Researcher: The target is a bacterial SnoaL-like domain-containing protein.

Target sequence: MSKLIIQKFITAANSYDTQTVLDLFATDAVIDDVSVGENFEGLAGIKKYITTFFFGYHTKTELLSLEHTETGKILAKVDFTGDFGHETGGLEFRFNEAGLITIINAFLD

Starting antibody Fv, numbered sequentially along its heavy (H:) and light (L:) chains: VH: QVQLVQSGAEVKKPGSSVKVSCKASGYSLRGFTISWVRQAPGQGLEYLGIIEPVYGKTNYNEKFKGRVTITADKSTSTAYMELSSLRSEDTAVYYCARGFMLGGKFQHSWHVWGQGTMVTVSS VL: DVVMTQSPLSLPVTLGQPASISCRSSQSLLDSDGDTLLYWFQQRPGQSPRRLIYKASNRSSGVPDRFSGSGSGTDFTLKISRVEAEDVGVYYCMQGISSTPTFGQGTKLEIK

Backbone model:
């Protein structure tokens, strides 16, 4: 279940499909990107984050691996390509009981 | 492990130029900016300008009357600030600081700072 | 330019006591997205500035919870609930609303 949601997130993000991405999140979800130094909260914050850092730089994300680290917590190792060049990193997903994303912790290698 | 490392101290004569470098390590350039801020001895902080290195977008403090030029080299993750027509009042520590862009607008949040570069202008 | 006015400029404090620093801007710092673009920085002696608070009230990662920011519009406050020896330094507020960010003059915090 969670693996399919992460795959949907990546597919929707790679298609620059804002609404499909937002539909995967809880309304109070948070993206925490340590390289940015700021939390992006709620659907409005998440929209700003994906439209800026994913869509704005034409980011394409390739899923390299998935690792369950704790109950409801999955680390997706990823490869990013875009206008910035090429980077690797991780997206650590947390889910609520309804299967909606509640937190993403993003980082670069 | 994320750092901004600046070039070493400079001693310059009035009327000359100085170019200070700021190398980013441990960061992607995606969506990030480098700003320059100076601090004269015993004084506060003054903004000089900013660059977004991927597209080269810049903004400058108009008080410097075009004396400041900020550039970046994506291949080395290094930003540069050049201040021309130096005067004794340009004696200061020059800092670089990292921010980001959100929705096409500079966010001057400056969560990471370089160690500073002392520039002394004296005859 | 947006003028940022801090008070006090000098703040001697007894260890373990609270401290409060005021910052006033010459115009509203509320942006069109509802964010208040007011930031607090700490500069310890001999060091680079360090961001403490972003967007008026949010603590940066790694900043102790004894630091808090509040305020809206044009009036802002940085509070330290119990001052420690490591808090010595100069504190600056900064506005990010205009194309040219500007800082307050700084508040020098000392242990008396």
């Amino acid at each position: 279940m969670s693996k399919l949601i992460i795959q949907k997130f990546i597919t929707a993000a790679n298609s620059y499909d804002t609404q499909t991405v937002l539909d995967l999140f809880a309304t109070d979800a948070v993206i925490d990107d340590v390289s940015v130094g700021e939390n992006f909260e709620g659907l409005a914050g998440i929209k700003k984050y994906i439209t800026t850092f994913f869509f704005g730089y034409h980011t394409k994300t390739e899923l390299l691996s998935l690792e369950h680290t704790e109950t409801g917590k999955i680390l997706a190792k990823v490869d990013f390509t875009g206008d910035f060049g090429h980077e690797t990193g991780g997206l650590e997903f947390r889910f609520n009981e309804a299967g909606l994303i509640t937190i993403i912790n993003a980082f670069l290698d | 492990q994320v750092q901004l490392v600046q070039s070493g101290a400079e001693v310059k004569k009035p009327g000359s130029s100085v170019k200070v470098s700021c190398k980013a390590s441990g960061y992607s350039l995606r969506g990030f900016t480098i700003s320059w801020v100076r601090q004269a001895p015993g004084q506060g902080l003054e903004y000089l300008g900013i660059i977004e290195p991927v597209y080269g977008k810049t903004n400058y403090n108009e008080k410097f009357k075009g004396r400041v030029t900020i550039t970046a080299d994506k291949s080395t993750s290094t930003a540069y600030m050049e201040l021309s027509s130096l005067r004794s009042e340009d004696t200061a520590v020059y800092y670089c600081a990292r921010g980001f862009m959100l929705g096409g607008k500079f966010q001057h949040s400056w969560h990471v700072w370089g160690q500073g570069t002392m520039v002394t202008v004296s005859s | 330019d947006v003028v940022m006015t801090q008070s006090p400029l000098s703040l001697p404090v007894t260890l373990g006591q609270p401290a409060s620093i005021s910052c006033r801007s010459s115009q509203s710092l509320l942006d069109s997205d509802g964010d208040t673009l007011l930031y607090w920085f700490q500069q310890r002696p001999g060091q680079s500035p360090r961001r403490l608070i972003y967007k008026a009230s949010n603590r940066s990662s790694g900043v102790p919870d004894r630091f808090s920011g509040s305020g809206s519009g044009t009036d802002f406050t940085l509070k330290i609930s119990r001052v420690e020896a490591e808090d010595v330094g100069v504190y600056y507020c900064m506005q990010g609303i205009s194309s040219t960010p500007t800082f307050g003059q700084g508040t020098k915090l000392e242990i008396k």

Modeller: All structures and binding outcomes here are computed, not measured.

Researcher: The first step changes H:methionine 101 to alanine. The methionine only grazes target Thr52 and Phe53. What happens?

Modeller: Predicted binding is about the same, so the start remains the running best. Alanine grazes the same pair, suggesting the long side chain adds little.

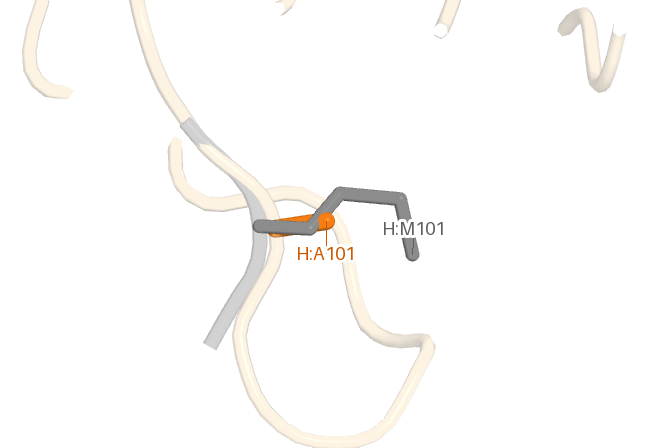
H:methionine 101 to alanine, with the old side chain gray and the new orange; target residues, blue in close-ups, are too distant to appear. Only one of the repeated predictions is pictured each time, with dashes for its possible hydrogen bonds; the text follows the consensus of the predictions, so the two can differ.

Researcher: What about H:arginine 98 to leucine with H:phenylalanine 100 to leucine? The arginine hydrogen-bonds to target Ser35's backbone; the ring lies against target Val36, Glu38 and Phe53.

Modeller: The predicted effect is neutral, and neither is kept. H:Leu98 skims target Ser35, and H:Leu100 retains only Val36. New contacts elsewhere, including H:Leu102 against target Phe53, may compensate.

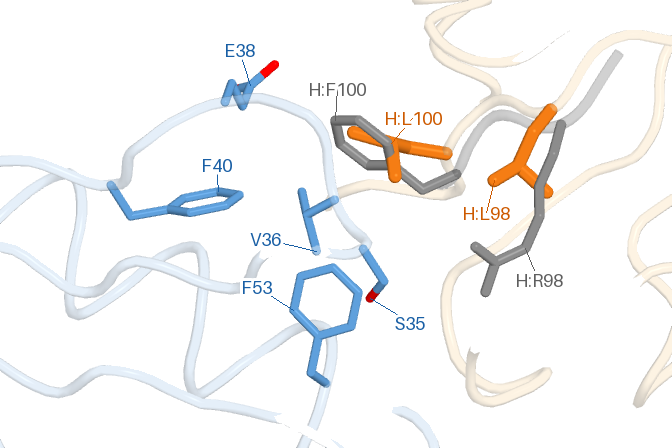
H:arginine 98 and H:phenylalanine 100 to leucine, with target Ser35, Val36, Glu38 and Phe53.

Researcher: Next come H:serine 28 to glycine, H:arginine 30 to alanine, H:tyrosine 55 to glutamate and L:tyrosine 54 to lysine. On the target, H:Ser28 touches Leu108; H:Arg30 meets Tyr57 and Phe84; H:Tyr55 engages Gly56, Tyr57 and Asp83; and L:Tyr54 contacts Glu38 and Asn39.

Modeller: Predicted affinity falls sharply, so the set is dropped. L:Lys54 forms a salt bridge with target Glu38, but H:Ala30 loses target Tyr57 and H:Glu55 has no stable contact. Lost packing and repulsion from target Asp83 are plausible causes, though no substitution is isolated.

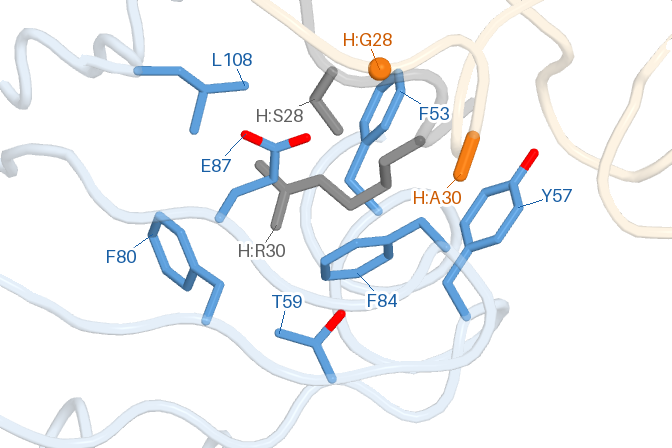
H:arginine 30 to alanine and H:serine 28 to glycine, with target Tyr57, Phe84, Glu87 and Leu108.

Researcher: And L:lysine 55 to aspartate? The lysine makes a salt bridge with target Glu38.

Modeller: The calculation strongly disfavors it, and lysine stays. No reliable bound arrangement emerges, probably because an attractive charge pair becomes a repulsive one.

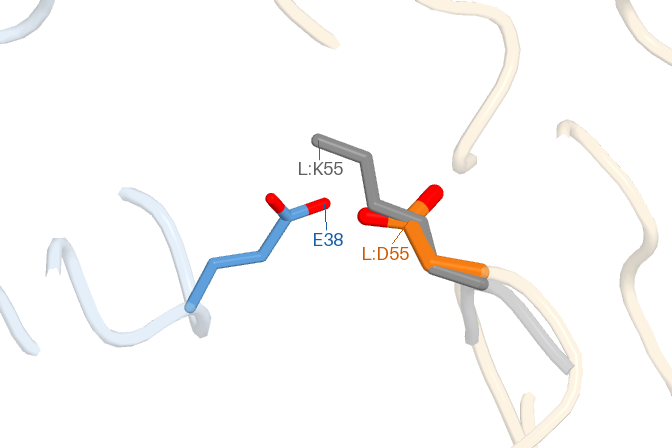
L:lysine 55 to aspartate, with target Glu38.

Researcher: How does H:phenylalanine 100 to isoleucine fare, replacing the ring against target Val36, Glu38 and Phe53?

Modeller: Predicted affinity holds level, so phenylalanine remains. Isoleucine keeps target Val36 and Glu38 while H:Leu102 picks up Phe53, so a smaller hydrophobic residue seems sufficient.

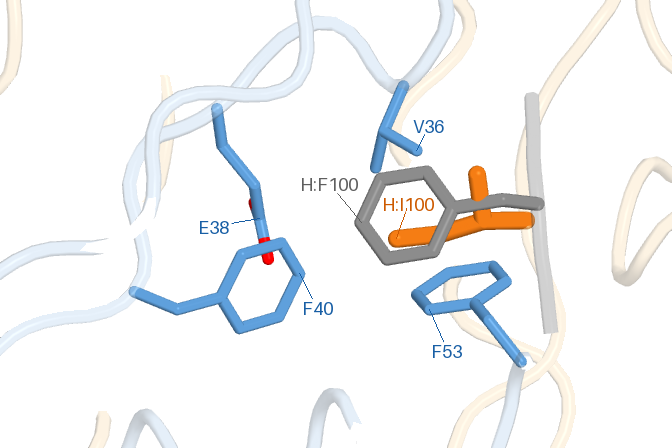
H:phenylalanine 100 to isoleucine, with target Val36, Glu38, Phe40 and Phe53.

Researcher: Consider H:tyrosine 27 to asparagine, H:phenylalanine 32 to tryptophan, H:glutamate 52 to valine and H:tyrosine 55 to leucine. The first two rest on target Ser35, the phenylalanine also on Val36. The glutamate hydrogen-bonds to target Tyr57, and H:Tyr55 to target Gly56 and Asp83.

Modeller: Predicted binding is weaker, and all are discarded. H:Asn27 and H:Trp32 only brush the target, while H:Val52 and H:Leu55 make no lasting contact. Their nonpolar side chains cannot replace those hydrogen bonds, which likely contributes.

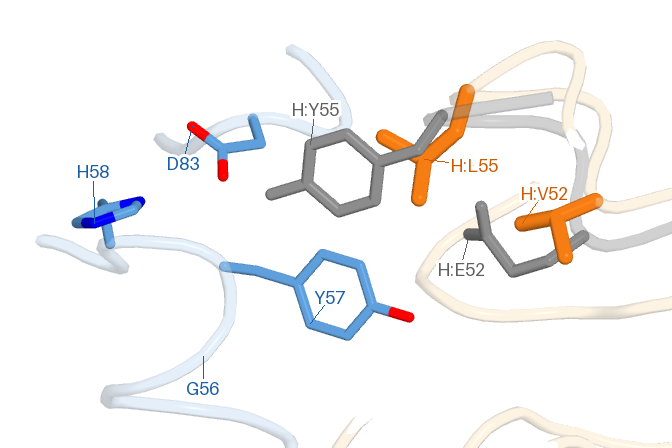
H:tyrosine 55 to leucine and H:glutamate 52 to valine, with target Gly56, Tyr57 and Asp83.

Researcher: Another step combines H:leucine 29 to alanine, H:valine 54 to tyrosine, H:phenylalanine 100 to tyrosine and H:histidine 111 to phenylalanine. The leucine has no steady partner. On the target, the valine meets Tyr57, Asp83 and Phe84, the phenylalanine covers Val36, Glu38 and Phe53, and the histidine hydrogen-bonds to the Ser35 and Val36 backbone.

Modeller: Predicted binding hardly moves, and nothing carries forward. H:Tyr54 and H:Tyr100 add hydrogen bonds to target Asp83 and Glu38 respectively. H:Phe111 covers target Ser35 through Gly37 without histidine's bonds. Gains and losses may cancel.

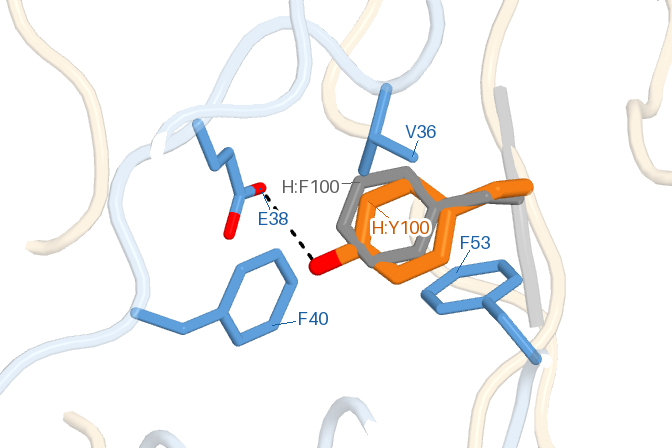
H:phenylalanine 100 to tyrosine, with target Val36, Glu38, Phe40 and Phe53.

Researcher: What of H:glycine 31 to leucine? Glycine's backbone hydrogen-bonds to target Tyr57.

Modeller: The calculation has no clear preference, so glycine stays. Leucine trades that bond for packing against target Phe84 and Leu108, apparently an even exchange.

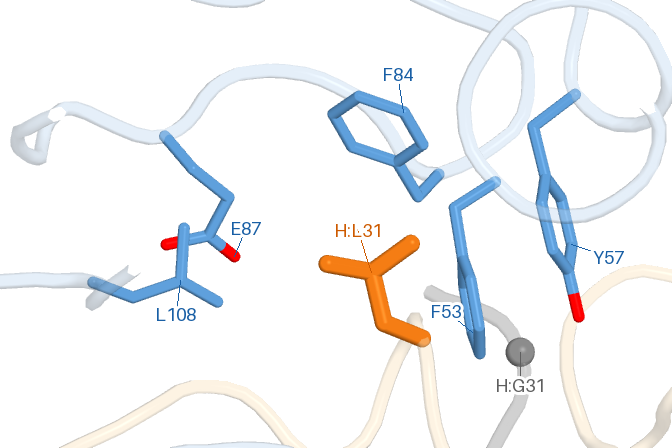
H:glycine 31 to leucine, with target Tyr57, Phe84 and Leu108.

Researcher: Now take H:phenylalanine 32 to leucine, H:glutamate 52 to lysine, H:histidine 111 to valine and L:aspartate 35 to glutamate. Both rings contact target Ser35 and Val36, H:Glu52 bonds to target Tyr57, and the aspartate pairs with target Lys48.

Modeller: The predicted effect is negative, leaving the running best unchanged. H:Lys52 preserves the bond to target Tyr57, but the other three hardly reach the target. Looser packing and the lost salt bridge could both matter.

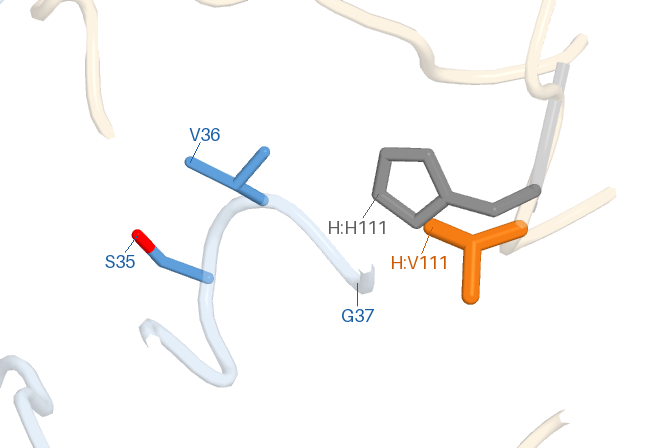
H:histidine 111 to valine, with target Ser35, Val36 and Gly37.

Researcher: What follows from H:tyrosine 27 to leucine, H:valine 54 to tyrosine, L:aspartate 35 to leucine and L:lysine 55 to arginine? In order, the originals contact target Ser35; Tyr57, Asp83 and Phe84; Lys48; and Glu38.

Modeller: Predicted affinity falls, and none is retained. L:Arg55 still pairs with target Glu38, but both leucines disengage, and H:Tyr54 holds only target Asp83. The cost may lie in reduced packing and the missing bridge to target Lys48.

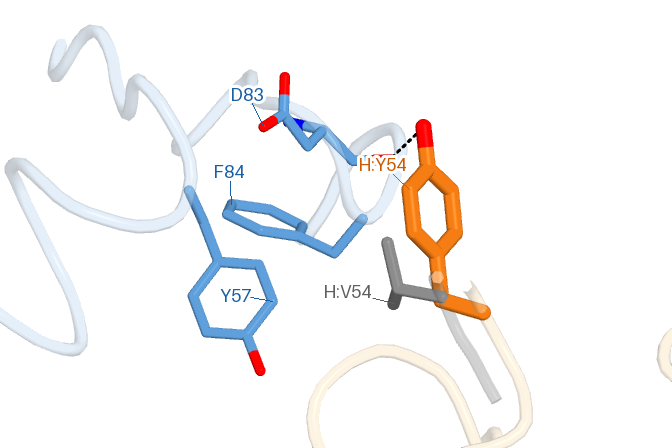
H:valine 54 to tyrosine, with target Tyr57, Asp83 and Phe84.

Researcher: And H:phenylalanine 32 to glutamate, where the ring rests on target Ser35 and Val36?

Modeller: Predicted binding is similar, so it is not adopted. Glutamate hydrogen-bonds to target Ser35, perhaps offsetting the lost packing.

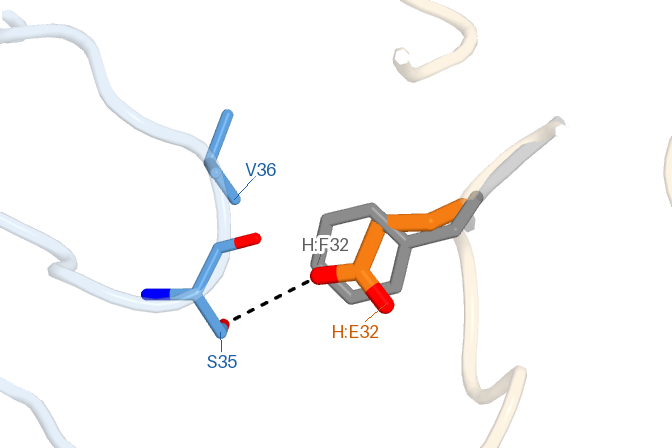
H:phenylalanine 32 to glutamate, with target Ser35 and Val36.

Researcher: How about H:leucine 102 to glutamine with L:tyrosine 54 to arginine? The leucine sits against target Phe40, Lys48 and Thr52, the tyrosine against target Glu38 and Asn39.

Modeller: The pair is disfavored by the calculation and set aside. L:Arg54 gains a salt bridge to target Glu38 but loses Asn39, H:Gln102 loses target Phe40, and H:His111 loses its hydrogen bonds to the target backbone. A polar amide may suit the Phe40 patch poorly, though either substitution could be responsible.

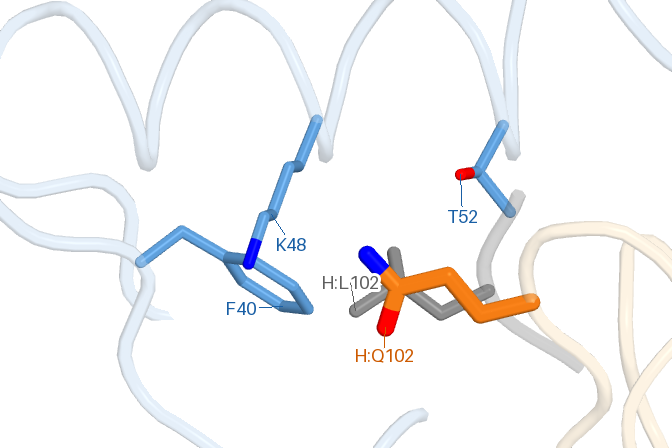
H:leucine 102 to glutamine, with target Phe40, Lys48 and Thr52.

Researcher: Next are H:tyrosine 27 to serine and H:histidine 111 to phenylalanine. The tyrosine touches target Ser35; the histidine bonds to the backbone of target Ser35 and Val36 and lies against Val36 and Gly37.

Modeller: Predicted affinity rises, making this the running best. H:Ser27 still touches target Ser35, and H:Phe111 spans Ser35 through Gly37. H:Ser28 gains a backbone hydrogen bond to target Ser35, and H:Leu102 reaches target Phe53. The smaller serine may let its loop settle, but H:Phe111 also appears in an earlier neutral combination, and neither earns credit alone.

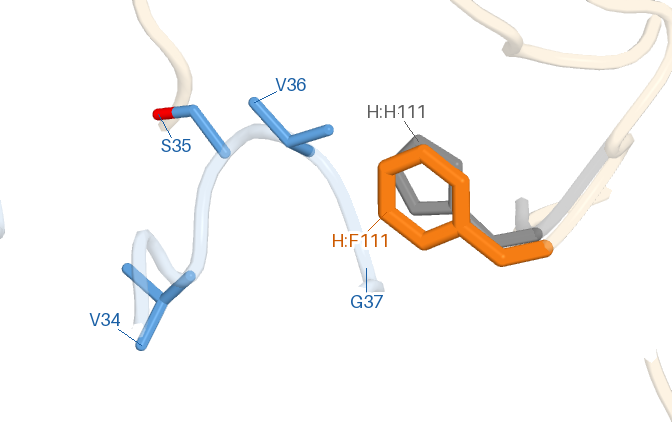
H:histidine 111 to phenylalanine, with target Val34 through Gly37.

Researcher: On that design come H:leucine 29 to serine, H:proline 53 to isoleucine, H:glycine 103 to glutamate and H:tryptophan 110 to phenylalanine. Here the leucine's backbone bonds to target Glu87 and the glycine's to target Thr52; the others lack steady contacts.

Modeller: Predicted binding is stronger, and all four carry forward. H:Glu103 keeps the backbone bond, H:Ser29 just grazes the target, and H:Ile53 and H:Phe110 remain unengaged. H:Arg30 gains a salt bridge to target Asp33, while H:Ser27 and H:Ser28 lose contacts. These mixed changes do not clearly explain the gain.

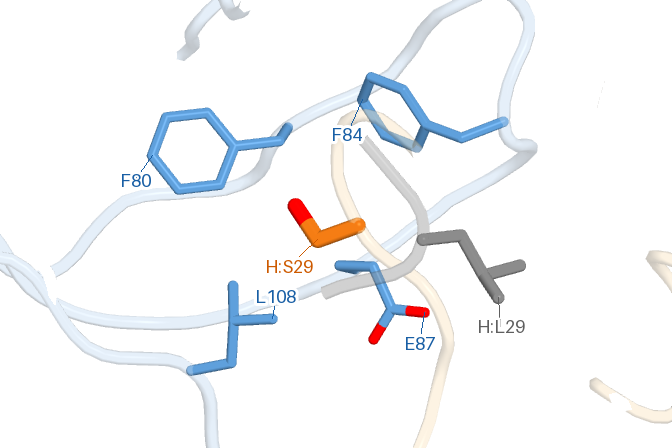
H:leucine 29 to serine, with target Phe80, Phe84, Glu87 and Leu108.

Researcher: What does L:serine 32 to aspartate do? The serine has no stable target contact.

Modeller: Predicted affinity is essentially unchanged, so serine stays. Aspartate finds no partner either, probably lying too far away to matter.

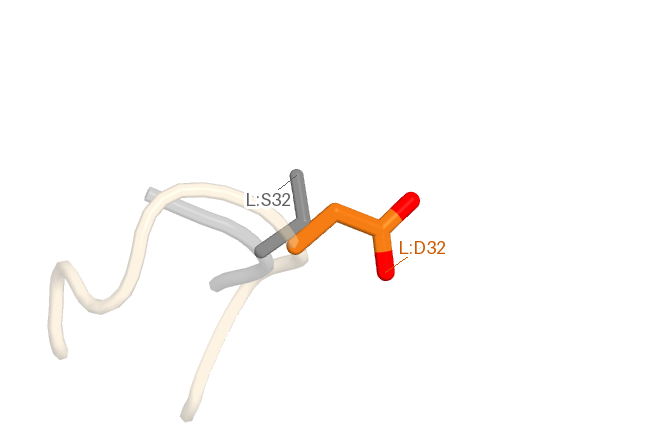
L:serine 32 to aspartate, with no target residue near enough to show.

Researcher: And H:phenylalanine 32 to methionine? In the running best, this ring no longer contacts the target consistently.

Modeller: The calculation favors it, and it is kept. Methionine has no steady contact either, but H:Ser27 and H:Ser28 regain target Ser35, and H:Ser28 regains target Leu108. Meanwhile H:Arg30 loses target Asp33 and H:Phe100 loses target Phe53. The benefit may be indirect, through loop shape.

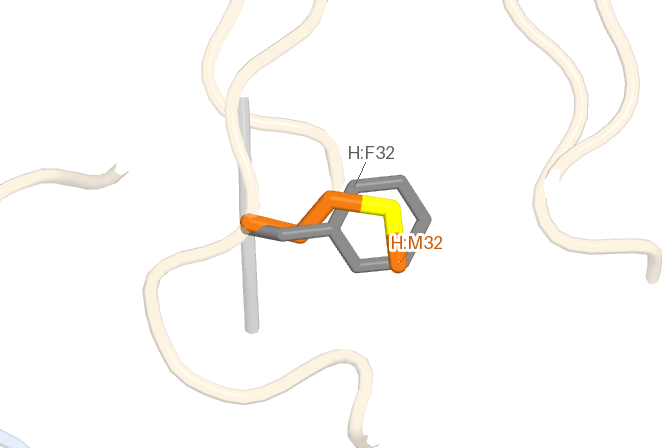
H:phenylalanine 32 to methionine, with all target residues too far away to be drawn.

Researcher: Which design is best overall?

Modeller: This one, with predicted binding far stronger than the start's and a confidently modelled interface: VH: QVQLVQSGAEVKKPGSSVKVSCKASGSSSRGMTISWVRQAPGQGLEYLGIIEIVYGKTNYNEKFKGRVTITADKSTSTAYMELSSLRSEDTAVYYCARGFMLEGKFQHSFFVWGQGTMVTVSS VL: DVVMTQSPLSLPVTLGQPASISCRSSQSLLDSDGDTLLYWFQQRPGQSPRRLIYKASNRSSGVPDRFSGSGSGTDFTLKISRVEAEDVGVYYCMQGISSTPTFGQGTKLEIK

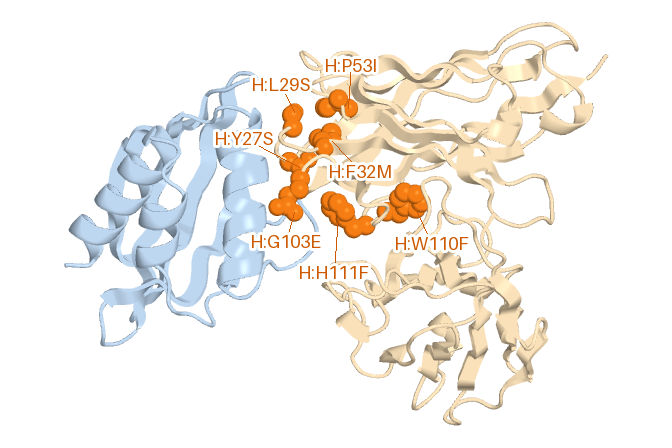
The final complex, with target pale blue, binder pale orange and side chains differing from the start as orange spheres.

Researcher: What does this target want from a binder?

Modeller: The predictions favor complementary charges: most clearly a positive L:Lys55 facing target Glu38, with L:Asp33 also pairing with target Lys48. They favor hydrophobic cover from H:Phe111 over target Ser35 through Gly37, and from H:Leu102 against target Phe40 and Phe53. H:Phe100 tolerates other hydrophobic side chains.

Around target Tyr57, Asp83 and Phe84, the preferred model uses hydrogen-bonding H:Glu52 and H:Tyr55, compact H:Val54 and long H:Arg30, which also pairs with target Glu87. Methionine is favored at H:32, as are small serines at H:27 and H:29 within their combinations.

Above all, the predictions argue against an acid at L:55. Less certainly, because those substitutions come in groups, they disfavor losing H:Tyr55, shortening H:Arg30, making H:Leu102 polar or placing a small side chain at H:111.